Q: The target is a bacterial addiction module antitoxin: MAIYYSAAFKRQVKRLVQRYPKIRDDIQPTIHALESGKTPGNRIQGTGCVLYKVRIKNTSAARGKSGGYRIIYYLQTANDVLLVTIYSKSEQSDITTSELLSIIKEE

The starting nanobody, numbered sequentially, is: QVQLVESGGGLVQAGGSLRLSCAASGSISSVIFWGWYRQAPGKQRELVAAIFEDGDTAYADSVKGRFTLSRDNAKNTVYLQMNSLKPEDTAVYYCNVFTPRNYWGQGTQVTVSS

The two are predicted to dock like this:
């Protein structure tokens, strides 16, 4: 499957990497799973889009119970995946459906 | 389909300088960052410096003020200027382009003798 990064996803990684320098390595297993055709995480209901939320460990953070990162991705077609956004649960509440759809529309 | 070729490593005395280059042999687009990692024997690989699409840079605390990352879009190349080198900077330095495919160079050895 082909993987694409949204502008929002790129901005969040830029912001997060300064505090969490291992973020690239933390993201890679999810990217590999998606490329192989797997769909890790749980479906987000009620959006009209095929959206998933997956939790990943933040190995840069000292507190393992802080919740790690959340990645939101969108199965645009049978062969295309858009990484919609990423955030640290220690820094922000869950993203809203409205925010997710706005990001997708910009793509 | 992108190949990364590092150059500029070598042996240098403490306090000296080296300039690493990483040339890409293909079209690079949709990049989160282009930068350098390093790995010393027996240690975890660590991010050294990254340049983002907007031209902003980030550095590991251990190299701030000593290392400067720059990008030449016309040559499809990034440069890491390493000044005031210390023995603890001794490592294999890897160029990385963070895209969905996540391209790596083969590594270039930097050895800083005391």
């Amino acid at each position: 499957m082909a993987i694409y990064y949204s502008a929002a996803f790129k901005r969040q990684v830029k912001r997060l990497v300064q505090r969490y320098p291992k973020i690239r390595d933390d993201i890679q297993p999810t990217i590999h799973a998606l490329e192989s055709g797997k769909t890790p995480g749980n479906r987000i209901q009620g959006t009209g889009c095929v959206l998933y939320k997956v939790r990943i460990k933040n190995t840069s953070a000292a507190r393992g119970k802080s919740g790690g990162y959340r990645i939101i991705y969108y199965l645009q077609t049978a062969n295309d995946v858009l990484l919609v956004t990423i955030y640290s649960k220690s820094e922000q509440s869950d993203i809203t459906t409205s925010e997710l759809l706005s990001i997708i529309k910009e793509e | 389909q992108v190949q990364l070729v590092e150059s500029g490593g070598g042996l240098v005395q403490a306090g000296g300088s080296l300039r690493l280059s990483c040339a890409a042999s293909g079209s690079i687009s949709s990049v989160i960052f282009w930068g350098w990692y390093r790995q010393a024997p027996g240690k975890q690989r660590e991010l050294v410096a990254a340049i983002f699409e907007d031209g902003d840079t980030a550095y590991a605390d251990s190299v701030k003020g000593r290392f400067t990352l720059s990008r030449d879009n016309a040559k499809n190349t990034v440069y890491l200027q390493m000044n005031s080198l210390k023995p603890e900077d001794t490592a294999v330095y890897y160029c990385n382009v963070f895209t969905p495919r996540n391209y790596w160079g083969q590594g270039t050895q930097v050895t800083v003798s005391s």

Every structure and binding effect discussed here is computed rather than measured.

Does F33P undermine what the starting design is predicted to do well?

A: Yes, severely, in the prediction. The binder's F33, in CDR1, rests against R24 on a target helix. With proline there, no reliable bound arrangement emerges. Proline removes the aromatic ring and restricts the backbone, and either could be responsible.

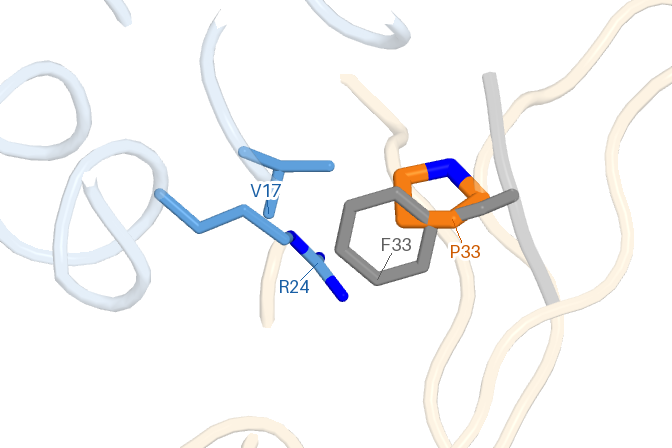
F33P near target V17 and R24, with the old side chain gray, the new one orange and target residues blue. Dashes in these pictures mark polar contacts in a single prediction; the text counts only contacts that most of the models share.

Q: Does F98H make the binder stick better in the model?

A: No, predicted binding gets worse. F98, in the binder's CDR3, lies against target R24. Histidine keeps that contact, reaches target Y5 and V13, and hydrogen-bonds to Y5. The binder's F33 and Y37 stop packing against R24, though it is unclear whether that causes the decline.

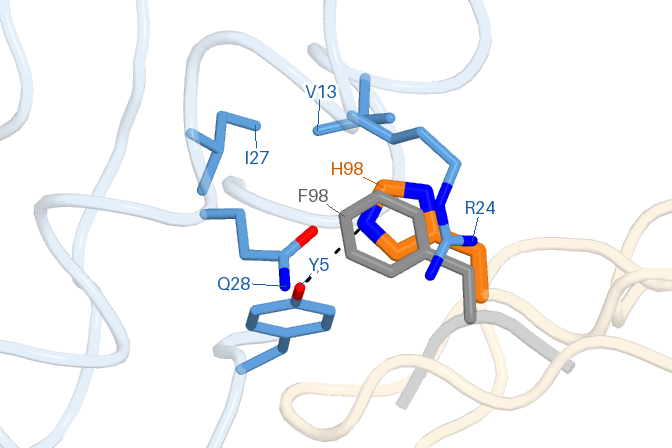
F98H with target Y5, V13, R24, I27 and Q28.

Q: Is F52Y predicted to bind better?

A: No, it is predicted to bind far worse. The binder's F52, in CDR2, covers K14 and V17 on a target helix. Tyrosine adds only a hydroxyl, yet the variant cannot be placed on the target with confidence. Perhaps this greasy contact has no room or partner for a polar group.

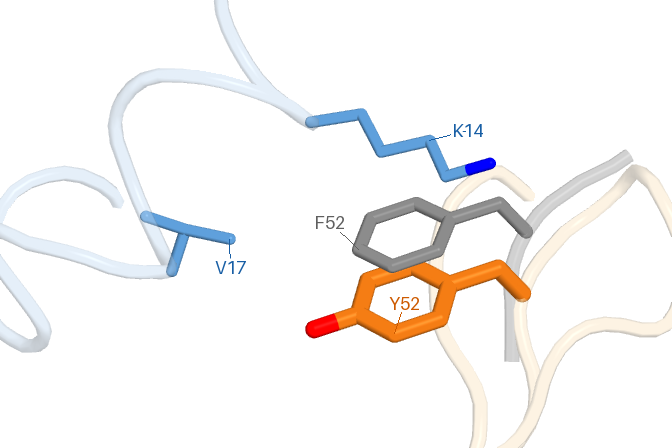
F52Y with target K14 and V17.

Q: Is E53L estimated to strengthen, weaken or preserve binding?

A: It weakens it greatly, by this estimate. The binder's E53, also in CDR2, forms a salt bridge with target K10. Leucine is uncharged and only grazes that lysine. New contacts elsewhere, including binder F33 with target V17, apparently cannot make up for the missing charge pair.

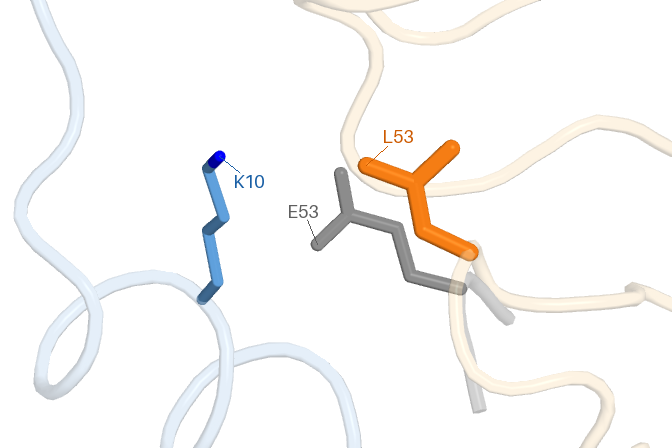
E53L with target K10.

Q: What is the expected affinity change for F33L?

A: A large predicted decrease. Leucine still meets target R24, as phenylalanine does, and adds V17. However, the binder's Q44 loses its hydrogen bond to target K22, and its P100 leaves target I3. Together with the proline result, this suggests that the flat ring helps seat the binder in a way that hydrophobicity alone cannot.

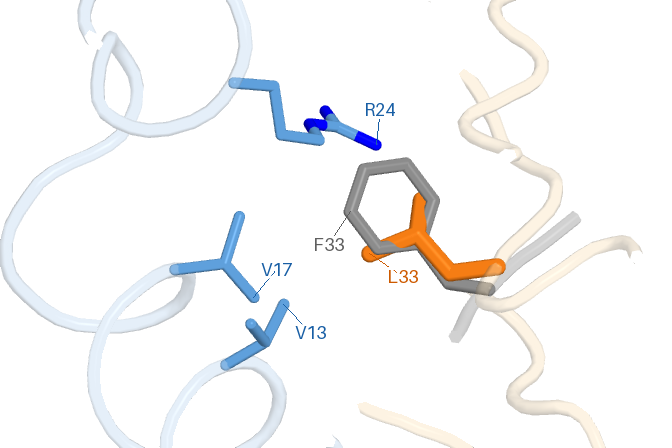
F33L with target V13, V17 and R24.

Q: Which direction does predicted binding move with N96F?

A: Sharply downward. The binder's N96, at the base of CDR3, hardly reaches target R24. Phenylalanine does press against it, but binder F33 loses its own contact with that arginine and binder N102 loses its hydrogen bond to it. The added ring may crowd a site that is already well filled.

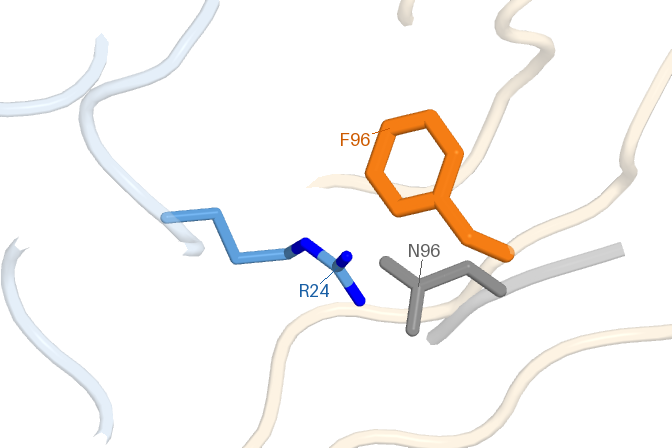
N96F with target R24.

Q: Does N96W undermine the predicted binding of the best design so far, still the starting one?

A: Yes, by a wide margin in the model. Tryptophan also turns the glancing contact with target R24 into real packing, and this time the binder's Y37 stops packing there. Each aromatic residue tried at 96 displaces a neighbor's contact, which suggests that the position has little room for bulk.

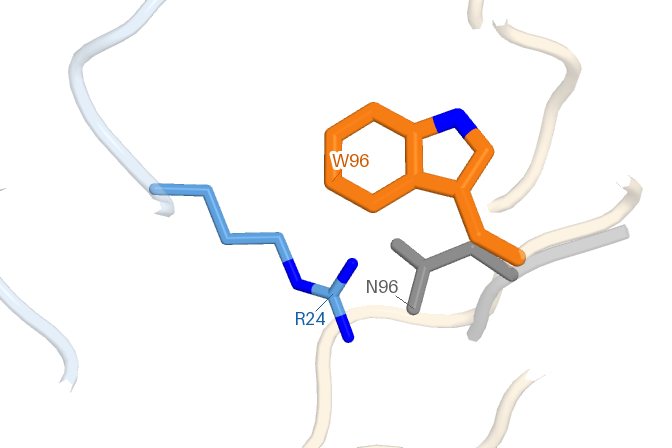
N96W with target R24.

Q: Does E53S give the binder a better modelled hold on the target?

A: No, predicted binding becomes much worse. Serine is short and neutral, so the salt bridge to target K10 gives way to a faint contact. A new bridge between binder R101 and target E35 does not rescue the variant. Since a small polar residue and a greasy one both fare badly, glutamate's charge is probably what matters.

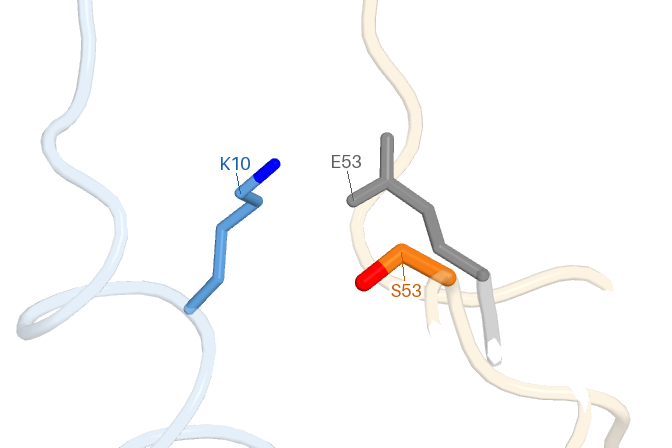
E53S with target K10.

Q: Does D54R raise predicted binding?

A: No, it is predicted to fall steeply. The binder's D54, in CDR2, forms a salt bridge with target K14, as does its neighbor D56. With arginine, the prediction settles on no dependable complex. A likely reason is that a long, positive side chain now faces a lysine, replacing attraction with repulsion.

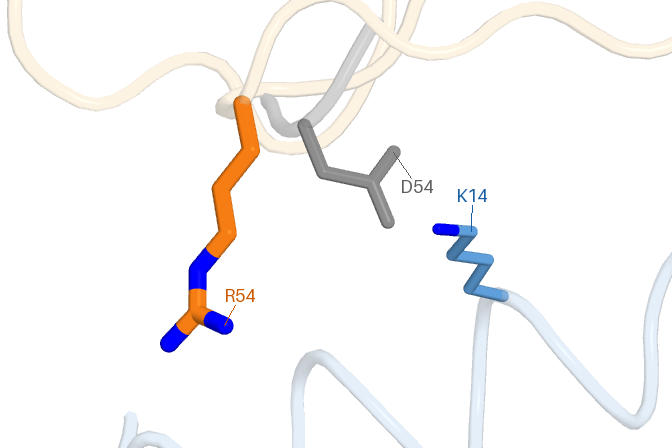
D54R with target K14.

Q: What is the estimate for F98N: stronger, weaker or preserved binding?

A: Roughly preserved, by this estimate, and the starting design stays the best so far. Asparagine keeps the contact with target R24 and adds a hydrogen bond to it, which may compensate for the lost ring. The binder's F33 and Y37 stop packing on R24, just as with histidine, so that shift alone cannot explain the poorer result for F98H.

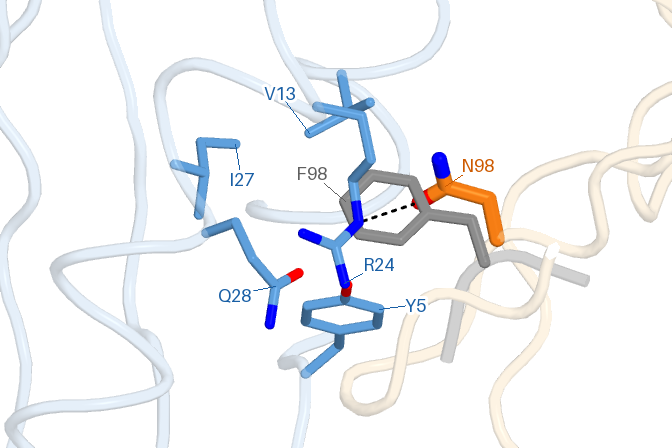
F98N with target Y5, V13, R24, I27 and Q28.

Q: How is affinity expected to change with N102H?

A: It is expected to decrease. The binder's N102, in CDR3, hydrogen-bonds to target R24 and lies against both R24 and Q28. Histidine does all the same things, so its own contacts do not explain the result. The binder's Y37 no longer packs against R24, possibly because the larger side chain disturbs the surroundings.

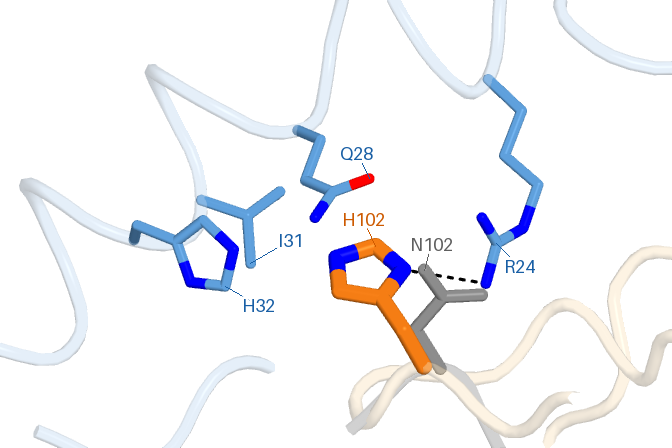
N102H with target R24, Q28, I31 and H32.

Q: Which way does P100M move computed binding?

A: A long way down. The binder's P100, in CDR3, sits against I3 and Y5 on a target strand. Methionine keeps I3 and reaches target E35, but trades the packing on Y5 for a backbone hydrogen bond. Proline's rigid ring may both fit this strand and hold the loop in shape, which a flexible chain would do less well.

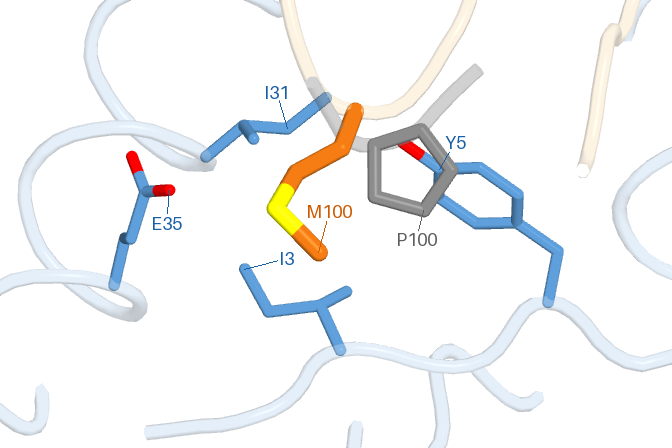
P100M with target I3, Y5, I31 and E35.

Q: Does T99S undermine what the best design so far achieves in the model?

A: No, it builds on it: predicted binding improves, and T99S is carried forward. The binder's T99, in CDR3, has a backbone hydrogen bond with target Y5, whereas serine only brushes that residue. The contacts do not account for the gain. Dropping threonine's methyl group might let the loop settle more comfortably, but that is conjecture.

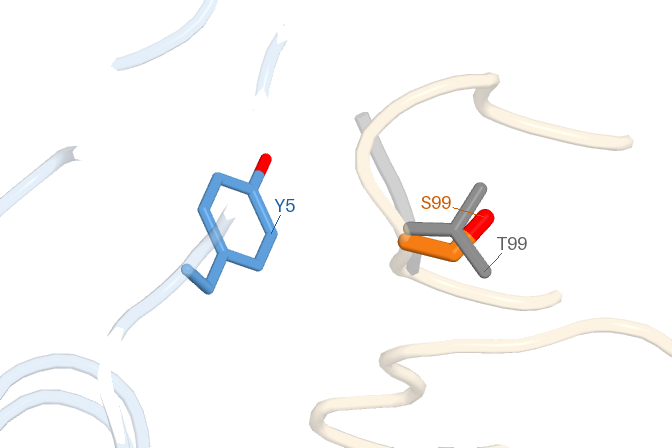
T99S with target Y5.

Q: With T99S in place, is N102D predicted to make the binder stick better?

A: Yes, predicted binding improves, and this variant becomes the best design so far. In the T99S design, binder N102 just lies against target Q28. Aspartate instead forms a salt bridge with target R24, and binder F98 gains contact with target Y5. Aspartate keeps asparagine's size while adding a negative charge, which probably suits the arginine better than histidine's bulkier, mostly neutral ring.

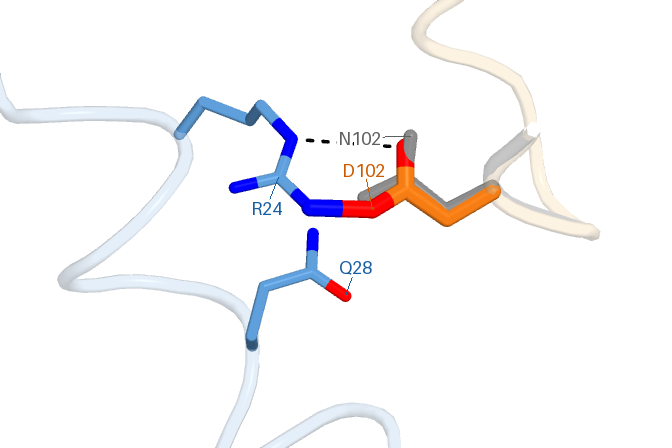
N102D with target R24 and Q28.

Q: Does adding S30N to T99S+N102D give better predicted binding?

A: Yes, predicted binding goes up, and S30N is kept as well. The binder's S30, in CDR1, is at the very edge of contact with target Y5 and K10. Asparagine lies against Y5 and hydrogen-bonds to its backbone. The longer side chain seems to supply the reach needed to meet a backbone group on the target strand.

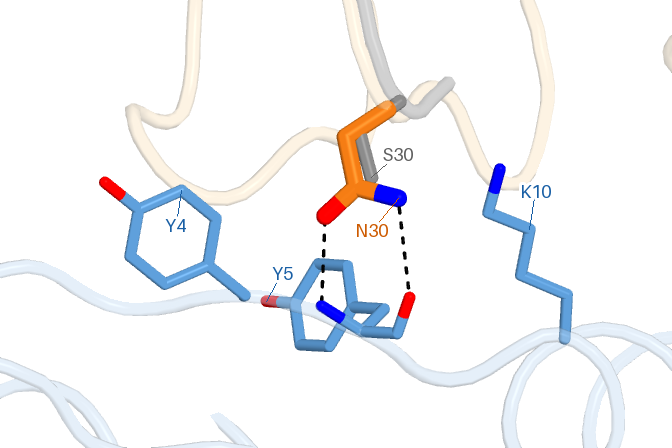
S30N with target Y4, Y5 and K10.

Q: On top of S30N+T99S+N102D, is I32F estimated to strengthen, weaken or preserve binding?

A: It weakens it considerably, by this estimate. The binder's I32, in CDR1, nestles among target Y5, F9, K10 and V13. Phenylalanine keeps all but K10, yet hydrogen bonds disappear elsewhere: binder N30 to target Y5, binder Y37 to target R24, and binder Y59 to target Q18. The ring may be too large for this hydrophobic patch, nudging the whole binder out of position.

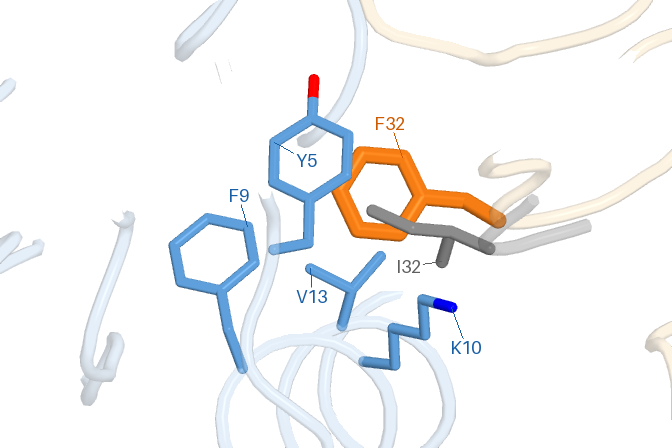
I32F with target Y5, F9, K10 and V13.

Q: Which design comes out best overall?

A: S30N+T99S+N102D, which is predicted to bind far better than the start and has a confidently modelled interface. Its sequence is: QVQLVESGGGLVQAGGSLRLSCAASGSISNVIFWGWYRQAPGKQRELVAAIFEDGDTAYADSVKGRFTLSRDNAKNTVYLQMNSLKPEDTAVYYCNVFSPRDYWGQGTQVTVSS

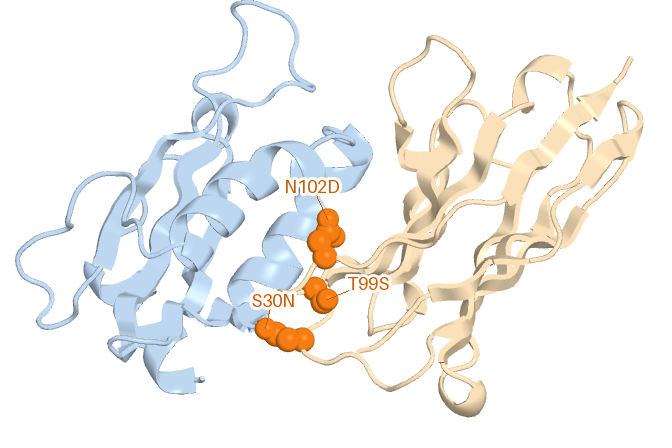
The whole final complex, with the target pale blue, the binder pale orange and the side chains that differ from the start as orange spheres.

Q: What does this target want from a binder?

A: The predictions favor surrounding target R24 with aromatic rings and a compact acid. Binder F33, Y37, F98 and W104 lie against it, Y37 also hydrogen-bonds to it, and D102 pairs with its charge. Position 98 tolerates asparagine, while 96 appears to need a small side chain.

Along the target helix bearing K10 and K14, they favor negative charge at binder E53 and D54, with phenylalanine at 52 covering target K14 and V17. Binder D56 also pairs with K14, and framework residues Q44, R45 and L47 meet target K22, D25 and P21, respectively, though no variant tests these positions.

Around target Y5, they favor modest, close-fitting side chains on the binder: asparagine at 30 to reach the target's backbone, isoleucine at 32, serine at 99 and proline at 100.

The binder changes they disfavor are removing or reversing the charges at 53 and 54, adding large rings at 32 or 96, histidine at 98 or 102, a hydroxyl on F52, and giving up F33 or P100. Around this target, a new contact is often poor compensation for disturbing an existing one.